Binding an exposed strand edge on an Asp23/Gls24 family protein

An exposed β-strand edge poses two chemical problems at once: its backbone needs hydrogen-bond partners in precise register, while the hydrophobic side chains beside it need cover that leaves this pairing undisturbed. Such was the site on this target, an Asp23/Gls24 family envelope stress response protein from Bacillota. All structures and effects on binding described here were computed, not measured.

Target sequence: MDRKDFKTSEGSCIISEEVIASIASSAALEVSGVAGMVQRPADIRGFIGNTAAKAVRVLNNESETILDVFINIRLGARIPDVAPAVQHNVKVAVQSMTGKPVNKVNVHIAGIVLEENKETPV

Starting minibinder, 68 residues: NNLPFGSLGVYTDLKRLFARIYDKYGKDEEKLLRAVATFIAAFGDDPEAKRRALEEAIRVIKEKRRQQ

Folding the sequences together gives this model.
């Protein structure tokens, strides 16, 4: 029991918002035209969690799961192509992890990167 | 200030976005103008969104230069 009170036996029903944010961030970064994640506006006391939690807002309750992802787009990207792809990839990845429907993925275009990946994004 | 585009759940806060662009590129006029133009072009075939984005970019740049 003691070695098995590790989260797995009980945690299959409980997935933290930090884990959801990490999955969503990774999924958004897989999409062509996404240059990076952007820290969402710090609008409340206290900075929330890790780097992924900075870029993804999670509302997860019994009725719904709503995600807000904040991204930079890459030079040459088109919002009508990138945004739906991010919505889809994030939805699929988070649903796969949580086993719950994701009701909405809001994509916030928070910046643009001019450089084409030879060096640090700007 | 969020400006939805084409599909539900897509937003941009133009004022905050152009302020961030200015903060990053404002000391290099060529990069600043290129970043603004590139972002506006990213709207695709939506002339109204492009017009509103351009108007906001001009407003933000004027305000930022006044503060310097």
């Amino acid at each position: 029991m003691d070695r098995k009170d590790f989260k797995t036996s009980e945690g299959s029903c409980i997935i933290s918002e930090e884990v959801i944010a990490s999955i969503a961030s990774s999924a958004a970064l897989e999409v062509s035209g996404v240059a990076g994640m952007v820290q969402r506006p710090a609008d409340i006391r206290g900075f929330i969690g890790n780097t992924a939690a900075k870029a993804v807002r999670v509302l997860n309750n019994e009725s719904e799961t709503i995600l807000d992802v904040f991204i930079n787009i890459r030079l040459g990207a088109r919002i009508p192509d990138v945004a739906p792809a991010v919505q889809h990839n994030v939805k699929v990845a988070v649903q796969s992890m949580t086993g719950k429907p994701v009701n909405k993925v809001n994509v916030h275009i928070a910046g643009i990167v001019l450089e084409e990946n030879k060096e640090t994004p700007v | 200030n969020n400006l939805p585009f084409g599909s539900l759940g897509v937003y941009t806060d133009l004022k905050r976005l152009f302020a961030r662009i200015y903060d990053k590129y404002g000391k290099d006029e060529e990069k600043l103008l290129r970043a603004v133009a590139t972002f506006i072009a990213a709207f695709g075939d939506d002339p109204e969104a492009k017009r509103r984005a351009l108007e906001e970019a001009i407003r933000v740049i004027k305000e930022k230069r006044r503060q310097q």

In the starting model, binder G9 and Y11 paired with the backbone of target V107 and I109. The binder's first helix lay along target I109 to L114, and its second covered target I73, L75, I79 and I112. This design was the first reference, and an edit was carried forward only if it improved on the reference of the moment.

The first candidate, carrying I21E, was predicted to bind less well than the reference. In the first helix, binder I21 had rested against target I112, whereas glutamate found no lasting partner. A carboxylate was probably a poor substitute for hydrocarbon beside that nonpolar side chain.

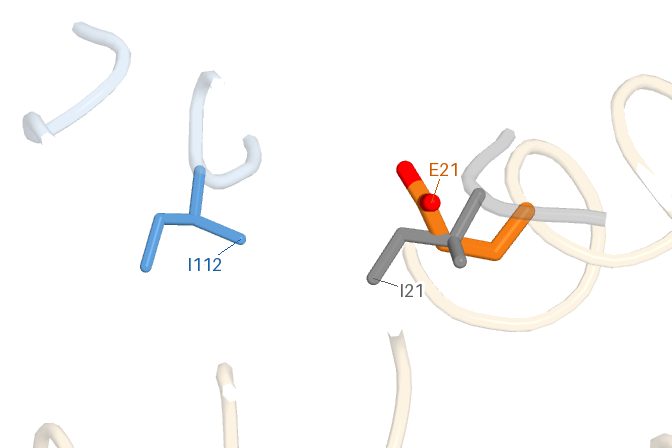
Binder edit I21E beside target I112, with the old side chain in gray, the new one in orange and target residues in blue. Each close-up shows one of several predicted models, with close polar atoms joined by dashes; only those that persist from model to model count as bonds in the text.

Modelling suggested that R16K, in the same helix, did not affect recognition of the target. The arginine had only grazed target P41, so there was apparently little to lose when lysine kept the charge but gave up the contact.

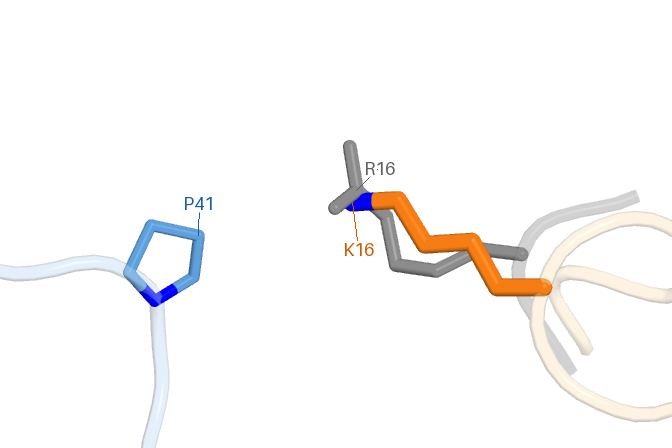
Binder edit R16K near target P41.

Predicted affinity fell sharply after A42V. Binder A42, in the second helix, had nestled against target I79 and shared a backbone hydrogen bond with it. The valine variant could not be placed reliably, so the cause is uncertain, but a β-branched side chain may not fit where two backbones approach so closely.

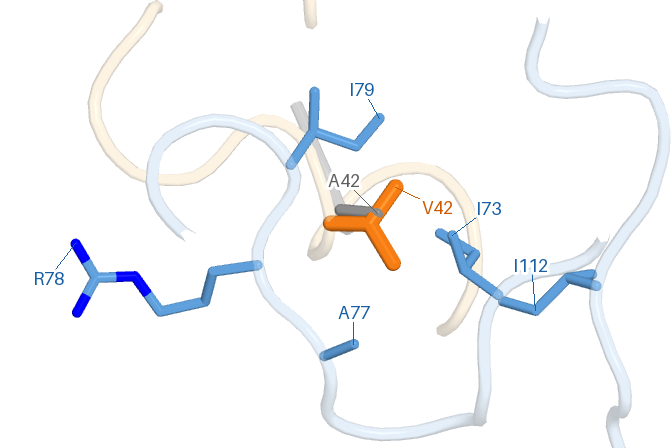
Binder edit A42V among target I73, A77, R78, I79 and I112.

Computationally, the candidate with R20N bound comparably to the reference. From the first helix, arginine had hydrogen-bonded to the backbone of target A110, which the shorter asparagine scarcely reached. Binder G9 meanwhile gained a backbone hydrogen bond to target Q87, so the lost bond may have been either offset or dispensable.

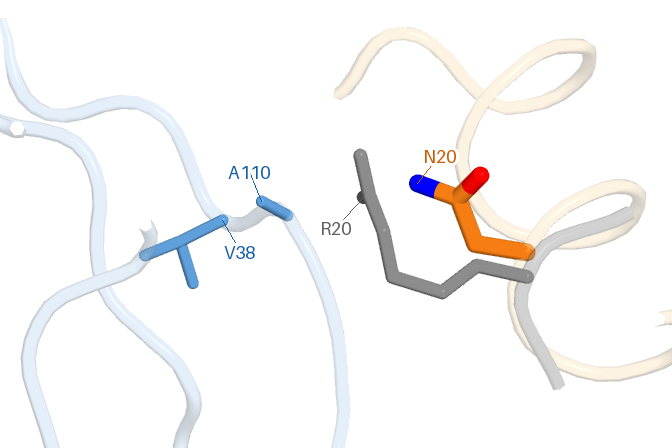
Binder edit R20N with target V38 and A110.

The model indicated that Y11M greatly hindered recognition. In the binder's strand, Y11 had lain across target N106 and H108 while its backbone paired with V107 and I109. Methionine yielded no trustworthy arrangement of the complex, suggesting that a flexible chain could not support the pairing as the flat ring had.

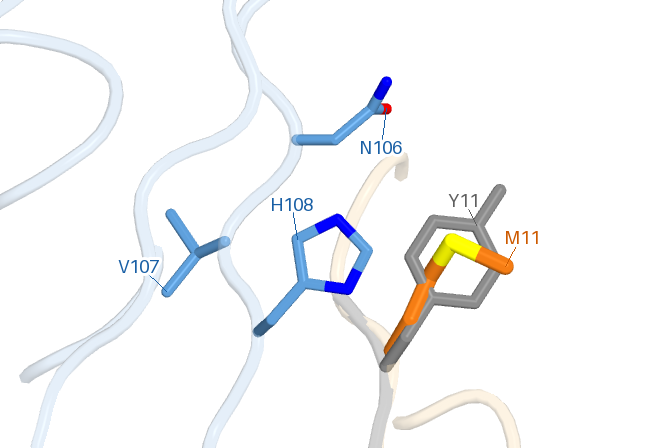
Binder edit Y11M opposite target N106, V107 and H108.

Computed affinity was maintained after A41Q. Neither residue at this second-helix position engaged the target consistently, which presumably left room for the larger polar group.

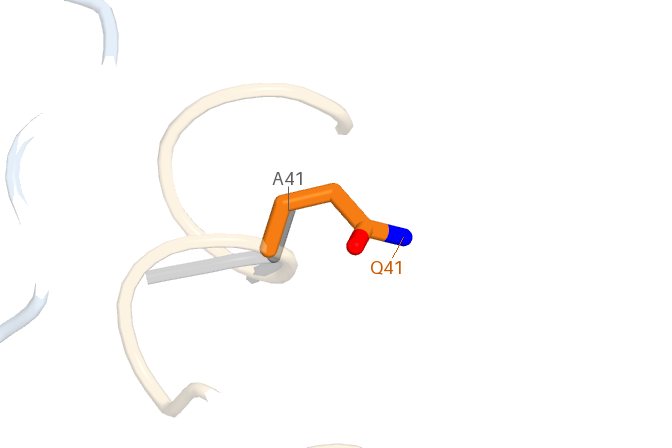
Binder edit A41Q, with no target residue close enough to be drawn.

The candidate carrying Y11I compared unfavorably with the reference in predicted binding. Isoleucine kept both the backbone pairing and the packing against target N106 and H108, so the contacts alone do not explain the loss. It suits a strand well, but may cover those residues less fully than an aromatic ring.

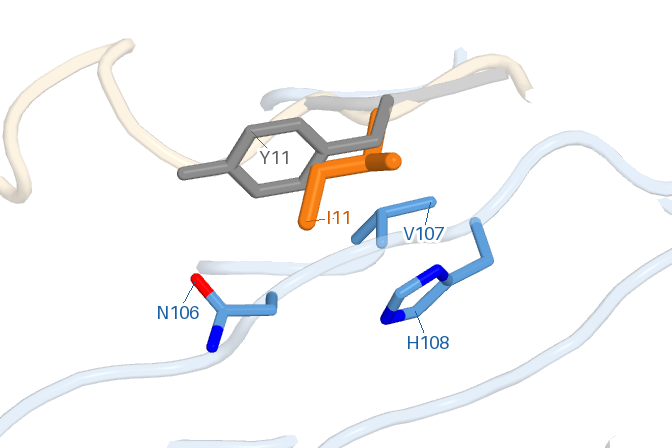
Binder edit Y11I opposite target N106, V107 and H108.

Y11R severely impaired recognition in the model. The tyrosine's strand contacts gave way to a complex with no dependable geometry. As with methionine, a long, mobile side chain seemed a poor replacement for the ring, and adding a charge offered no rescue.

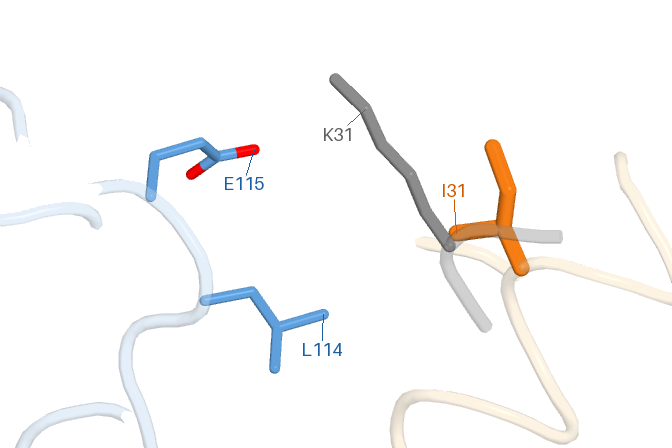
Binder edit Y11R with target D68, K104, N106, V107 and H108.

Expected affinity held steady following K31I. This second-helix lysine had brushed target L114 and E115, and isoleucine made no persistent contact. The added hydrophobic surface apparently had nothing within reach to bury.

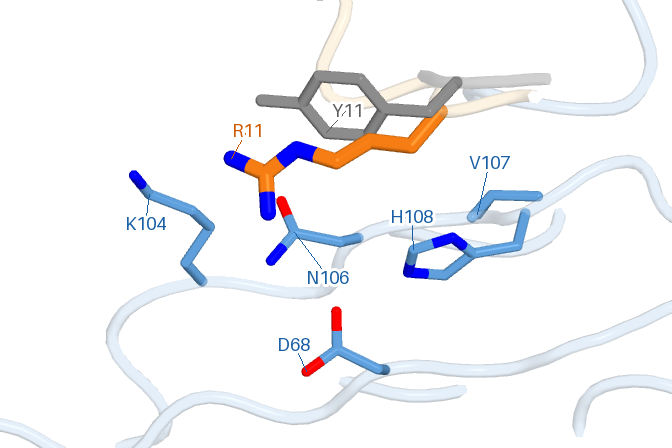
Binder edit K31I near target L114 and E115.

With D45Q, the binder was computed to bind about as well as the reference. This loop position had no stable target partner with or without its negative charge. The hydrogen bond from binder G9 to target Q87 appeared again, without evident benefit.

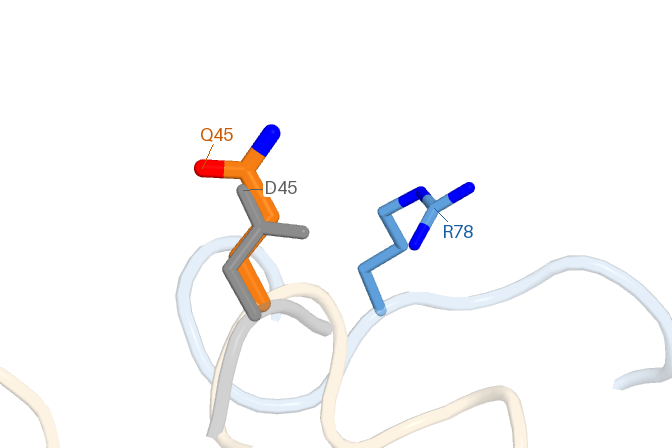
Binder edit D45Q near target R78.

The prediction for S7A was likewise unchanged recognition. In the loop before the binder's strand, neither serine nor alanine held a contact with the target, so the hydroxyl seemed unnecessary. The starting design was still the reference.

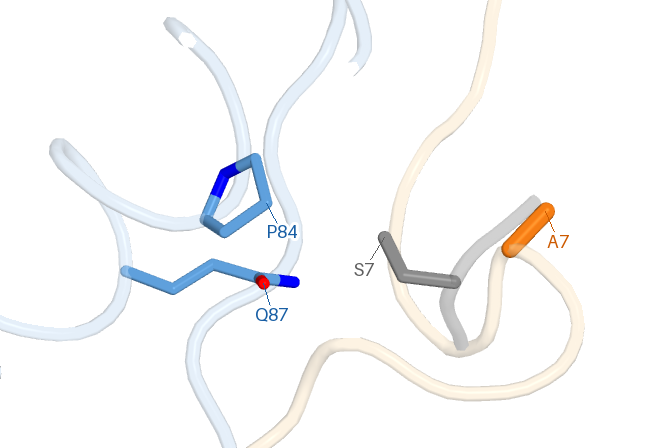
Binder edit S7A near target P84 and Q87.

Predicted affinity rose greatly after F39L, and this candidate became the reference. From the second helix, phenylalanine had pressed against target I73, I79, I109 and I112, while leucine only skimmed L75 and I112. Binder A35 also lost its packing on target L114, and binder T38 its packing on target I112.

In exchange, binder D13 formed a backbone hydrogen bond with target I109, binder R16 bonded to the backbone of target A110, and binder L17 reached target I112. The bulky ring may have propped the partners apart, so that a smaller residue let the strand pairing extend and the first helix settle. A side chain can look well packed and still cost the interface as a whole.

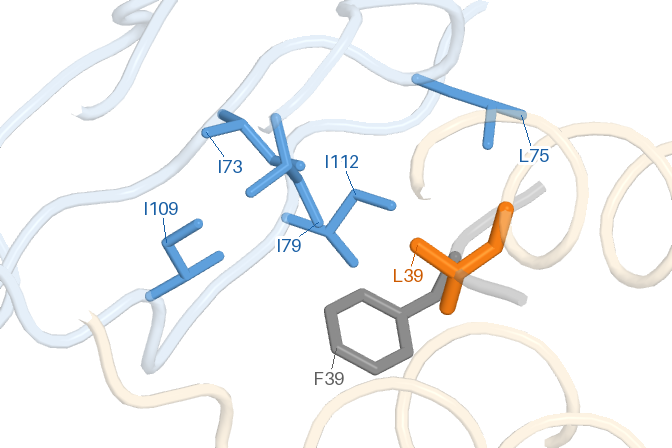
Binder edit F39L among target I73, L75, I79, I109 and I112.

Computationally, adding K24L made binding far weaker than that of the new reference. In that reference, K24 of the first helix lay against target L114, a contact leucine did not keep. The bond from binder D13 to target I109 and the packing of binder L17 on target I112 also vanished. Lysine's long methylene chain, and perhaps its charge, may have helped seat the whole helix.

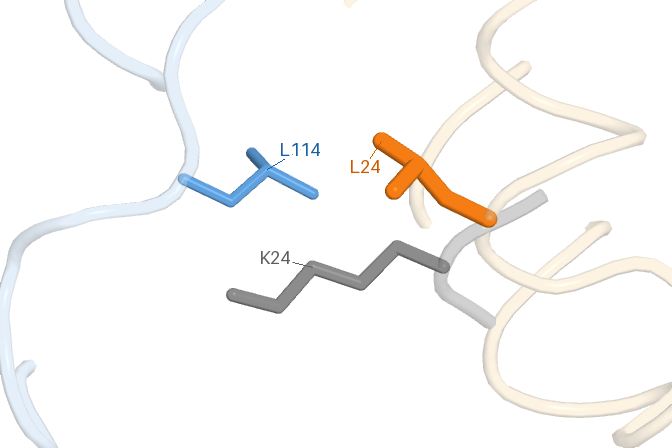
Binder edit K24L beside target L114.

Modelling suggested that Y11S strongly hindered recognition. Serine preserved the backbone pairing and hydrogen-bonded to target H108, but the packing on N106 and H108 was gone, and binder I21 lost contact with target L114. A small polar group apparently could not repay the loss of the ring's broad surface.

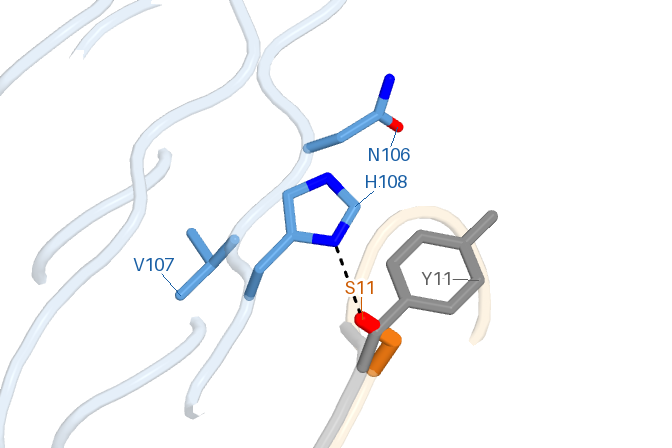
Binder edit Y11S opposite target N106, V107 and H108.

Computed affinity increased with T38K, which joined F39L in the reference. Both threonine and lysine packed against target L75 from the second helix, so the contacts leave the gain unexplained. Lysine's greater helix propensity or longer aliphatic stem could have contributed.

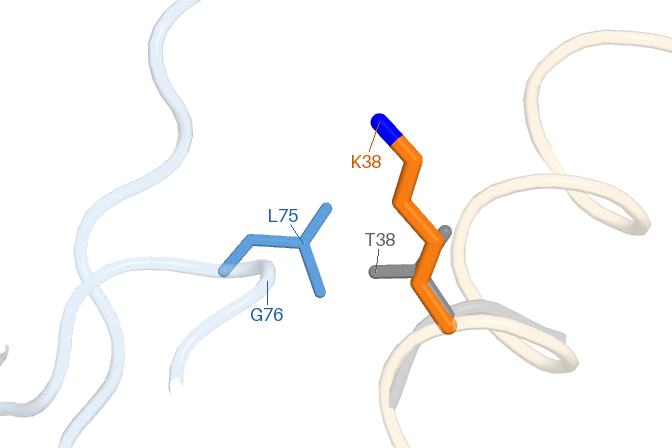
Binder edit T38K beside target L75 and G76.

The candidate carrying A42S was predicted to bind comparably to this reference, and the edit was not kept. Serine retained the backbone hydrogen bond and packing with target I79, while binder K38 gained contact with target G76 and binder L39 with target I112. Set beside the valine result, obtained in an earlier background, this suggested that small size mattered more here than polarity.

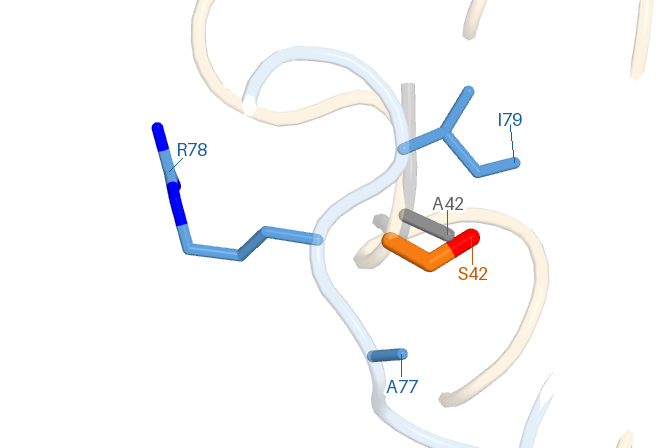
Binder edit A42S beside target A77, R78 and I79.

According to the model, T12W greatly weakened recognition. In the binder's strand, threonine had rested on target I109, and tryptophan reached I79 as well. However, binder L17 lost its packing on target I109 and A110, and binder R20 its packing on target I112. The indole probably won its extra contact by displacing the first helix.

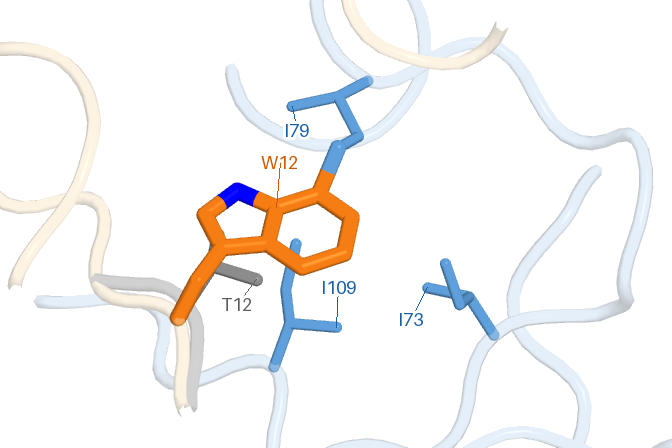
Binder edit T12W among target I73, I79 and I109.

The best design overall therefore carried F39L and T38K. Its interface was modelled with confidence, and its predicted binding was far better than that of the start.

Final sequence: NNLPFGSLGVYTDLKRLFARIYDKYGKDEEKLLRAVAKLIAAFGDDPEAKRRALEEAIRVIKEKRRQQ

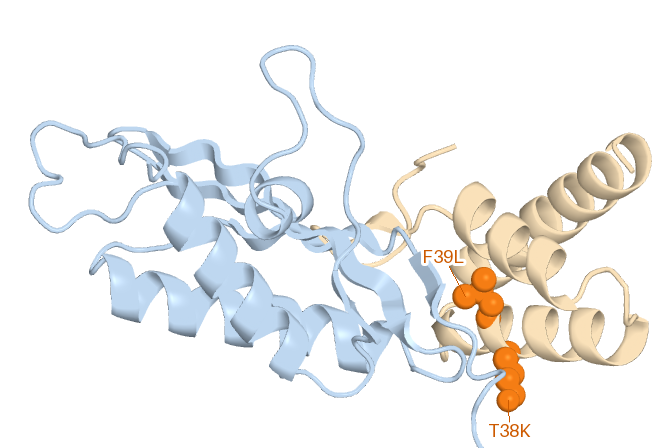
The final complex, with the target in pale blue, the binder in pale orange and the side chains changed by F39L and T38K as orange spheres.

For this target, the predictions favor a binder whose backbone at G9, Y11 and D13 pairs with target V107 and I109. Binder position 11 is best served by tyrosine lying over target N106 and H108, since methionine, isoleucine, arginine and serine all fared worse, although no other aromatic was tried. Along the first helix, they favor hydrophobic L17 and I21 against the target stretch from I109 to L114, together with K24, which in the final model packed on target L114 and formed a salt bridge with E116.

In the binder's second helix, the predictions favor lysine at 38 against target L75, leucine over phenylalanine at 39, and a small alanine or serine at 42 against target I79. Binder positions 7, 16, 20, 31, 41 and 45 each tolerated the one substitution tried. The changes to avoid are an acid at 21, leucine in place of lysine at 24, and extra bulk at 12, 39 or 42, where larger side chains appear to keep the rest of the interface from closing.